# Side-chain swaps in an antibody against a halobacterial acetyltransferase

The target is a putative acetyltransferase from Halobacteria. Its binding site centres on the end of a helix and the following loop, where nonpolar and acidic residues are flanked by arginines.

Target sequence: MHVRTADSEDALPVRRILDAAMLEPGDVEGRIGDGDVLVAGDRRGGADGTDERLLGALVLEPRERGAHVAAVGVRRRHRGRGIGRRLVERALERERRLTARFDEGVRPFYERLGFEIEPVDDRRHRGVAAIDGER

Starting antibody Fv: VH: EVQLVQSGAEVKKPGSSVKVSCKASGGIFNDKNFSWVRQAPGQGLEWMGAISPELDITNYAQKFQGRVTITADESTSTAYMELSSLRSEDTAVYYCARTLPGPSDLAYWGQGTLVTVSS VL: NFMLTQPHSVSESPGKTVTISCTRSSGSIRDGYVQWYQQRPGSAPTTVIYENNKRFSGVPDRFSGSIDSSSNSASLTISGLKTEDEADYYCQSYDSDTKYLVFGGGTKLTVL

Here is the predicted structure of the unmutated complex.
Amino acid sequence: MHVRTADSEDALPVRRILDAAMLEPGDVEGRIGDGDVLVAGDRRGGADGTDERLLGALVLEPRERGAHVAAVGVRRRHRGRGIGRRLVERALERERRLTARFDEGVRPFYERLGFEIEPVDDRRHRGVAAIDGER
Amino acid sequence: EVQLVQSGAEVKKPGSSVKVSCKASGGIFNDKNFSWVRQAPGQGLEWMGAISPELDITNYAQKFQGRVTITADESTSTAYMELSSLRSEDTAVYYCARTLPGPSDLAYWGQGTLVTVSS
Amino acid sequence: NFMLTQPHSVSESPGKTVTISCTRSSGSIRDGYVQWYQQRPGSAPTTVIYENNKRFSGVPDRFSGSIDSSSNSASLTISGLKTEDEADYYCQSYDSDTKYLVFGGGTKLTVL
């Protein structure tokens, strides 16, 4: 399993992954063109070993400092393999500062990734993570 | 071609529950989400909630939280919406709808199920 | 949380062009795709426009959708108006914070 920036051929698989998570990707093609989409892929051997299967996707929204994680989705059969974590870690390495908003049920995921978390209301939270003192 | 066929009309007493079914044909069942939308007589469309069969996750409008349950059964290609503690204001036509790529693209609609709540 | 506001009714003569507006109360109209549904009396809604400006299968090209950031609104435009276009029309968008679908209040189109 590896994480890479999405290319134009990834648009449909990215949309399928995010749709299943009830996340609206917006202009997926435009965001891919801007380099704002990361994908996690596995190489599944056909006879020649060239097929790649997308397992997860992450969409970024640029900010003045770093980026906001607009969406993270992982295919059902591949949840629990750390795919979401790898996507967020790669995004943080690249952007150096990330923000995210999420429900209480997802809070442990972001806590384990070192996000500083503040409540937005009774059920929703905002998190920030940064590298090298970027805040 | 995607088709959505809903269960028949129901008459219910206040305080009871109703469970409406929505059988899907065409396409892969887990590939797309289902939404439930209702329409009271003479009123507009009101979103109740949705399910992702692929992830088995639900999202309910705040107004219905605690009273609505949305489920899906892949083996029968059927989604369900159950509304409990019925009131007269719950009298409405209940629609299921299925998305295109995108959780908000309600492309295909069921024929509707009239639920009448009266004493 | 936002609302989508539509005019309650619009009317126009056959052959003319009508535009139905859908104004978003907070946040940007660009933050979620806008869909348009047609509902004739006694019938289920049917999809006319999805993802701002794409026509659903079988919808005539005289139906078009657009969005406008300056007015924070979406529009459904029907040119060459026909009597069979008489229906209720609903806009709908997505709230990314709650993941709710938000419907406009609906617009009754009368073809005089």

Residues are numbered sequentially along each chain. All structures and binding effects here are computed, not measured. Each design is made from the parent sequence, meaning the best one so far, and compared with it.

## Light-chain Y94V

Light-chain Y94, in CDR-L3, hydrogen-bonds to the backbone of target M22 and rests against target E24. If Y94V is made, binding is predicted to be poorer. No reliable complex emerges, perhaps because valine lacks the reach and the hydroxyl of tyrosine. The parent sequence stays.

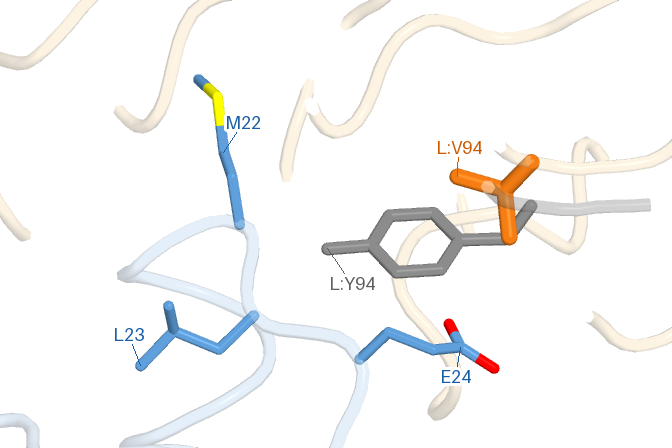
Light-chain Y94V beside target M22, L23 and E24, with the old side chain gray, the new one orange and target residues blue. Here and below, any dashes link polar atoms that lie close in one sampled model; only those that persist from model to model count as bonds in the text.

## Heavy-chain A50R

Heavy-chain A50, in CDR-H2, only grazes target M22. The binder is altered by A50R, and its predicted grip stays about as it was. Arginine packs against M22, but heavy-chain L55 loses touch with target R76, and light-chain E51 loses its salt bridge to target R15. Gain and losses may cancel, and the swap is not kept.

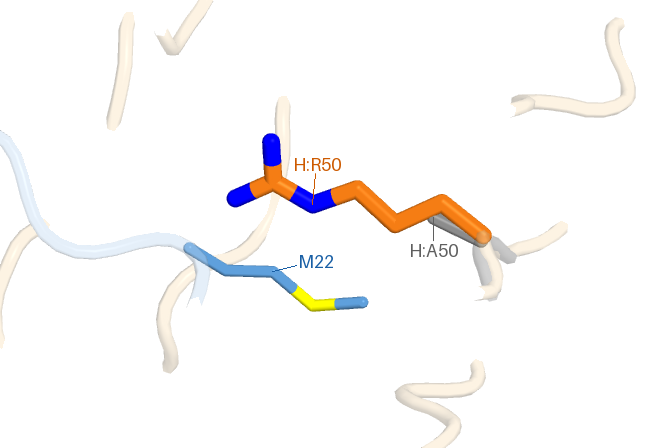
Heavy-chain A50R beside target M22, with the old binder laid onto the new pose.

## Heavy-chain A50Q

Glutamine now replaces the same alanine at the edge of target M22. The binder with A50Q is predicted to outbind the parent sequence. Glutamine also packs against M22, although light-chain D97 gives up a backbone hydrogen bond to target R124. A neutral side chain plausibly fills the gap with less disturbance than the longer, charged arginine. A50Q is carried forward.

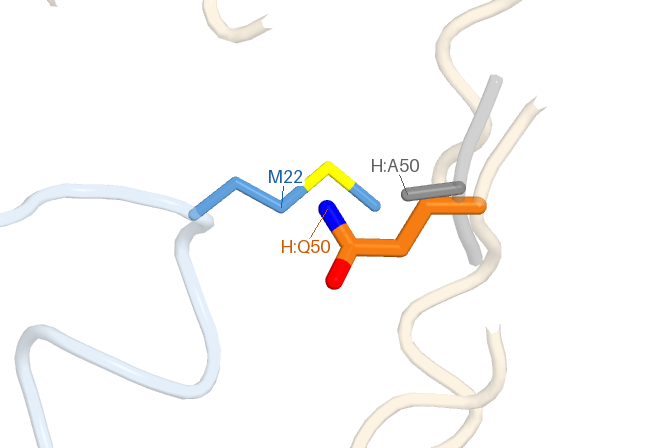
Heavy-chain A50Q next to target M22.

## Heavy-chain N33T/I57L

Heavy-chain N33, in CDR-H1, hydrogen-bonds to the backbone of target D19, while heavy-chain I57, in CDR-H2, lies against target A21. Against the parent sequence, N33T/I57L loses heavily on predicted binding and is dropped. There is no dependable pose to inspect. Threonine may be too short to keep the hydrogen bond, but neither swap is tested alone.

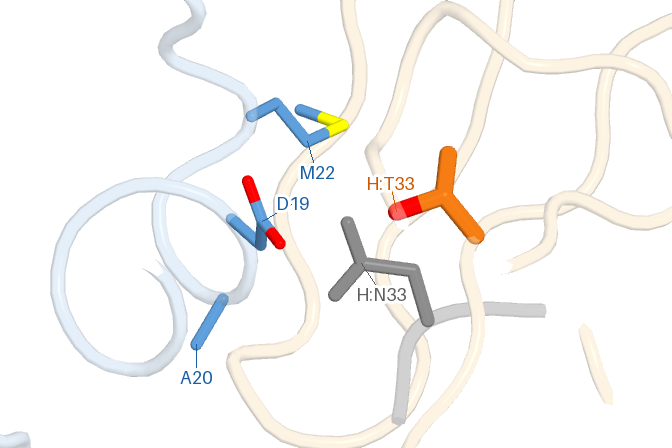
Heavy-chain N33T near target D19, A20 and M22.

## Heavy-chain L55F with light-chain G32R

Heavy-chain L55, in CDR-H2, nestles among target A20, A21, R76 and R79. Light-chain G32, in CDR-L1, brushes target E24. With L55F/G32R, predicted affinity falls sharply, and the parent sequence stands. The antibody cannot be placed with confidence. Both swaps add bulk, and either could crowd the interface.

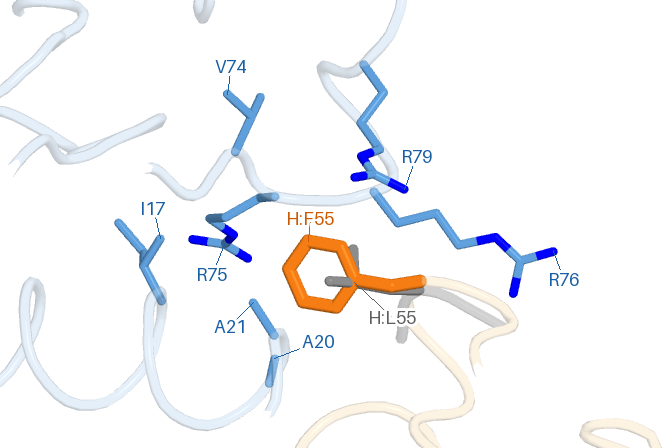
Heavy-chain L55F laid onto the earlier pose, among target A20, A21, R76 and R79.

## Heavy-chain S52D with light-chain G32E

Heavy-chain S52, in CDR-H2, hydrogen-bonds to the backbone of target A20, and light-chain G32 borders target E24. In the S52D/G32E variant, the modelled hold on the target is much weaker, with no convincing bound arrangement. Aspartate cannot donate a hydrogen bond as serine does, and glutamate could repel E24, so either may be responsible. Neither is kept.

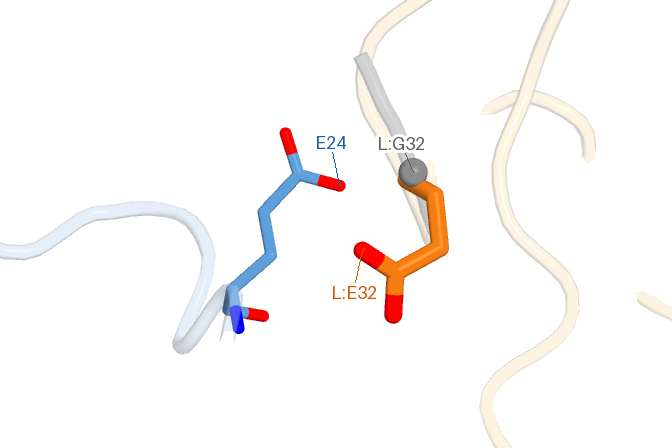
Light-chain G32E laid onto the earlier pose, beside target E24.

## Heavy-chain P101L

Heavy-chain P101, in CDR-H3, makes only glancing contact with target D19. If P101L is made, binding is expected to be far poorer. The bound geometry is uncertain, and so slight a contact does not explain the loss. Proline restricts the backbone, so its removal may alter the loop in this sequence context. The parent sequence is unchanged.

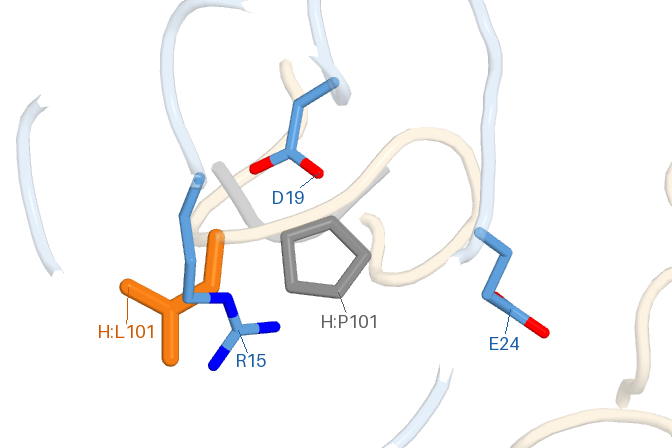
Heavy-chain P101L near target R15, D19 and E24.

## Heavy-chain I57L/P101L

Heavy-chain I57 leans on target A21, and heavy-chain P101 skims target D19. The binder is altered by I57L/P101L, and its predicted grip is thereby greatly tightened. L57 reaches target M22 as well as A21, and the backbone of L101 hydrogen-bonds to target R15.

Each swap has already appeared in a much poorer design, yet adding I57L reverses the result of P101L alone. One possibility is that leucine's different branching at position 57 seats the antibody so that the altered CDR-H3 can engage. Both swaps join the parent sequence.

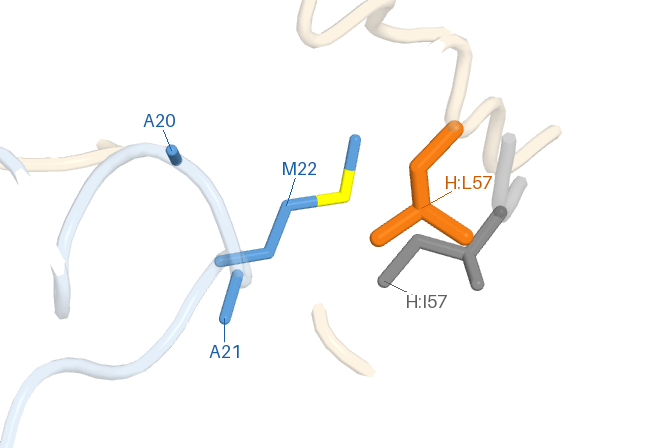
Heavy-chain I57L beside target A20, A21 and M22.

## Heavy-chain E54P

Heavy-chain E54, in CDR-H2, sits against target A20. The binder with E54P is predicted to underperform the parent sequence by a wide margin and is set aside. No trustworthy pose is found. Proline removes a backbone NH and limits rotation, which could distort the loop carrying heavy-chain S52, L55 and L57.

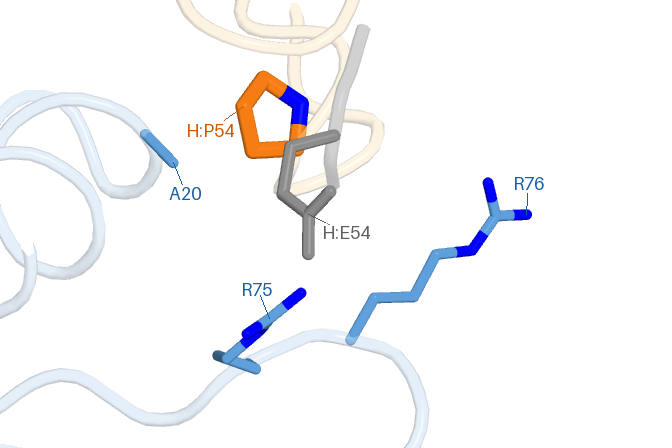
Heavy-chain E54P laid onto the earlier pose, near target A20, R75 and R76.

## Heavy-chain G102S with light-chain Y94I

Heavy-chain G102, in CDR-H3, hydrogen-bonds through its backbone to target D19, while light-chain Y94 engages target M22 and E24. Against the parent sequence, G102S/Y94I loses badly on computed binding, gives no reliable complex and is discarded. Isoleucine, like valine earlier, lacks the tyrosine hydroxyl, and serine may not fit where glycine does. Their effects cannot be separated here.

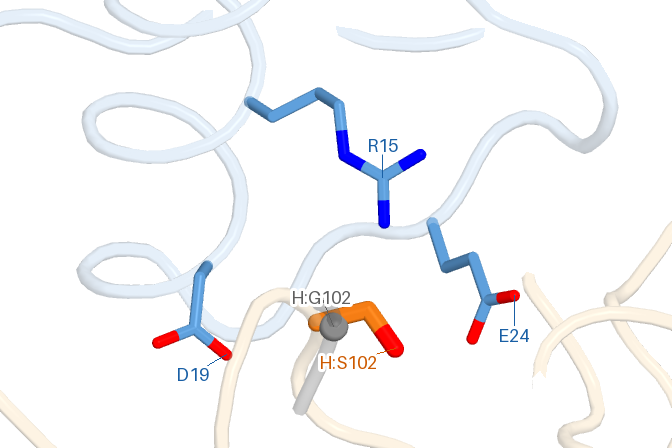
Heavy-chain G102S near target R15, D19 and E24.

## Heavy-chain L55E/L57R

Heavy-chain L55 contacts target A20, A21, R76 and R79, and heavy-chain L57 covers target A21 and M22. With L55E/L57R, predicted affinity falls.

E55 still touches A20 and R76, and gains a hydrogen bond to the R76 backbone and a salt bridge with R79, but it loses A21. R57 keeps the packing of leucine while bringing positive charge close to R79. That repulsion, or the cost of stripping water from charged groups, may outweigh the new bonds. Both leucines stay.

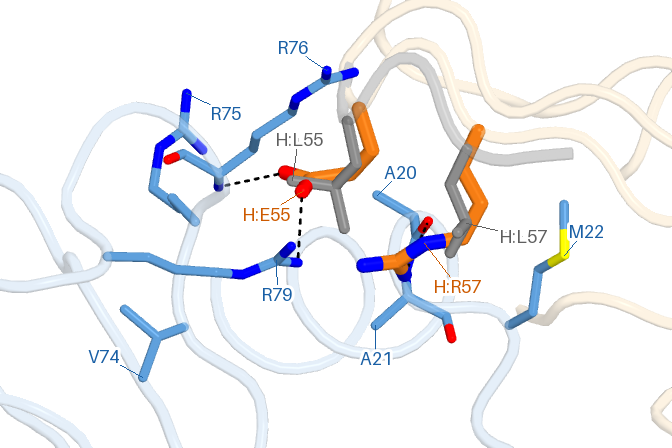
Heavy-chain L55E/L57R among target A20, A21, M22, R76 and R79.

## Light-chain Y33N

Light-chain Y33, in CDR-L1, lies across target E24 and G26. It hydrogen-bonds to the target backbone at G26 and D27, and its own backbone bonds to E24. In the Y33N variant, the predicted hold is far weaker, with no well-defined pose. Asparagine is probably too short to span this loop as the ring does. Tyrosine is retained.

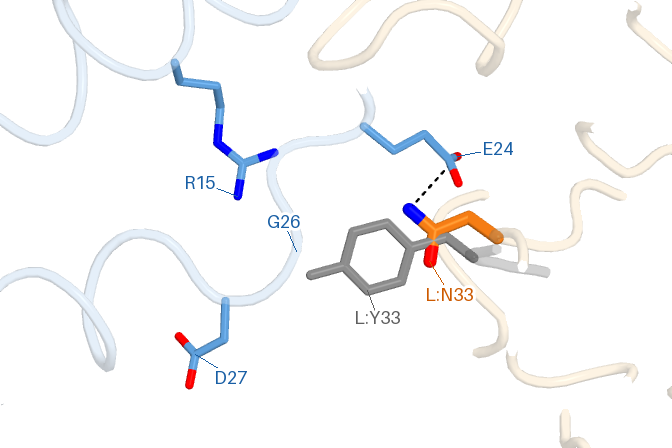
Light-chain Y33N near target R15, E24, G26 and D27.

## Heavy-chain G102H with light-chain Y33L

This design changes both the heavy-chain glycine bonded to target D19 and the light-chain tyrosine lying along target E24, G26 and D27. If G102H/Y33L is made, binding is predicted to be much poorer. No credible complex results. Leucine offers no side-chain hydrogen bond, and histidine may crowd CDR-H3; either could account for the loss. The parent sequence stands.

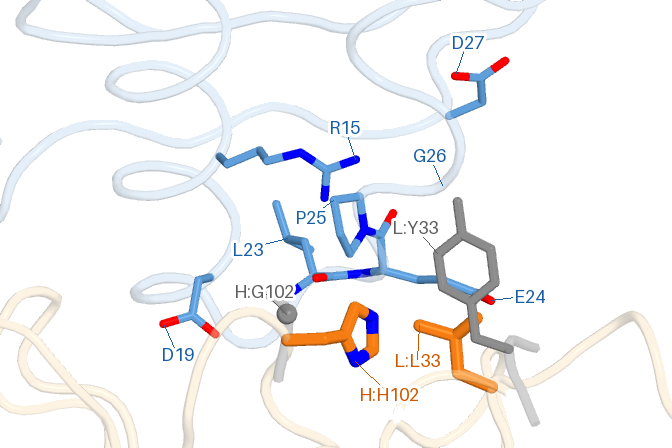
Light-chain Y33L and heavy-chain G102H around target R15, D19, E24, G26 and D27.

## Light-chain D97Y

In the parent sequence, light-chain D97 of CDR-L3 touches target R124 and forms a salt bridge with it. The binder is altered by D97Y, which leaves its predicted grip about the same. Tyrosine loses the salt bridge but still rests on R124, and contact between ring and arginine may compensate. The swap is not adopted.

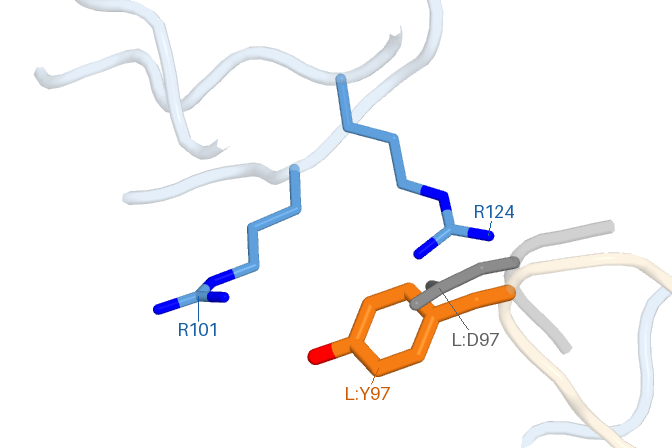
Light-chain D97Y beside target R101 and R124.

## Heavy-chain P53D/G102K

Heavy-chain P53, in CDR-H2, just reaches target R76, and heavy-chain G102 makes its backbone bond to target D19. The binder with P53D/G102K is predicted to fall far short of the parent sequence and is not kept. Its placement is unresolved. Losing proline may reshape CDR-H2, or lysine may be too large for the glycine position.

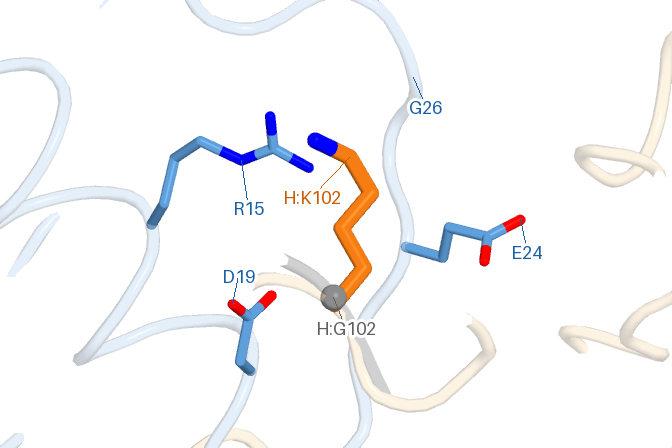
Heavy-chain G102K laid onto the earlier pose, near target R15, D19, E24 and G26.

## The final design and what the target wants

The best design carries heavy-chain A50Q/I57L/P101L. It is predicted to bind far better than the start, and its modelled interface is moderately confident.

Final sequence: VH: EVQLVQSGAEVKKPGSSVKVSCKASGGIFNDKNFSWVRQAPGQGLEWMGQISPELDLTNYAQKFQGRVTITADESTSTAYMELSSLRSEDTAVYYCARTLLGPSDLAYWGQGTLVTVSS VL: NFMLTQPHSVSESPGKTVTISCTRSSGSIRDGYVQWYQQRPGSAPTTVIYENNKRFSGVPDRFSGSIDSSSNSASLTISGLKTEDEADYYCQSYDSDTKYLVFGGGTKLTVL

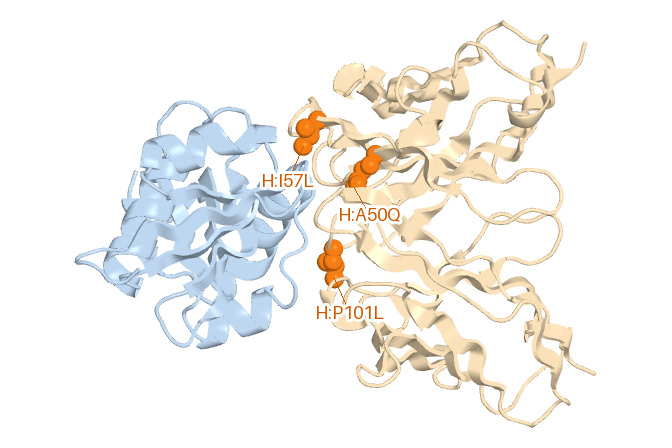
The whole final complex, with the target pale blue, the binder pale orange and the side chains changed by heavy-chain A50Q/I57L/P101L as orange spheres.

The predictions favor uncharged packing over target A20, A21 and M22, supplied by heavy-chain Q50, L55 and L57. Heavy-chain L101, whose backbone meets target R15, is favored only in company with L57.

They also favor keeping the side chains that hydrogen-bond to the target backbone: small polar heavy-chain N33 and S52, and aromatic light-chain Y33 and Y94. The evidence is clearest for the tyrosines, each swapped alone. Heavy-chain position 102 appears to need glycine, although, like N33 and S52, it is only changed alongside another residue. Light-chain position 97 is more tolerant, accepting aspartate or tyrosine against target R124.

The predictions argue against shrinking either tyrosine, placing proline at heavy-chain position 54, or putting charges at heavy-chain positions 55 and 57 together, even for an added salt bridge. Less certainly, they discourage large charged side chains at light-chain position 32.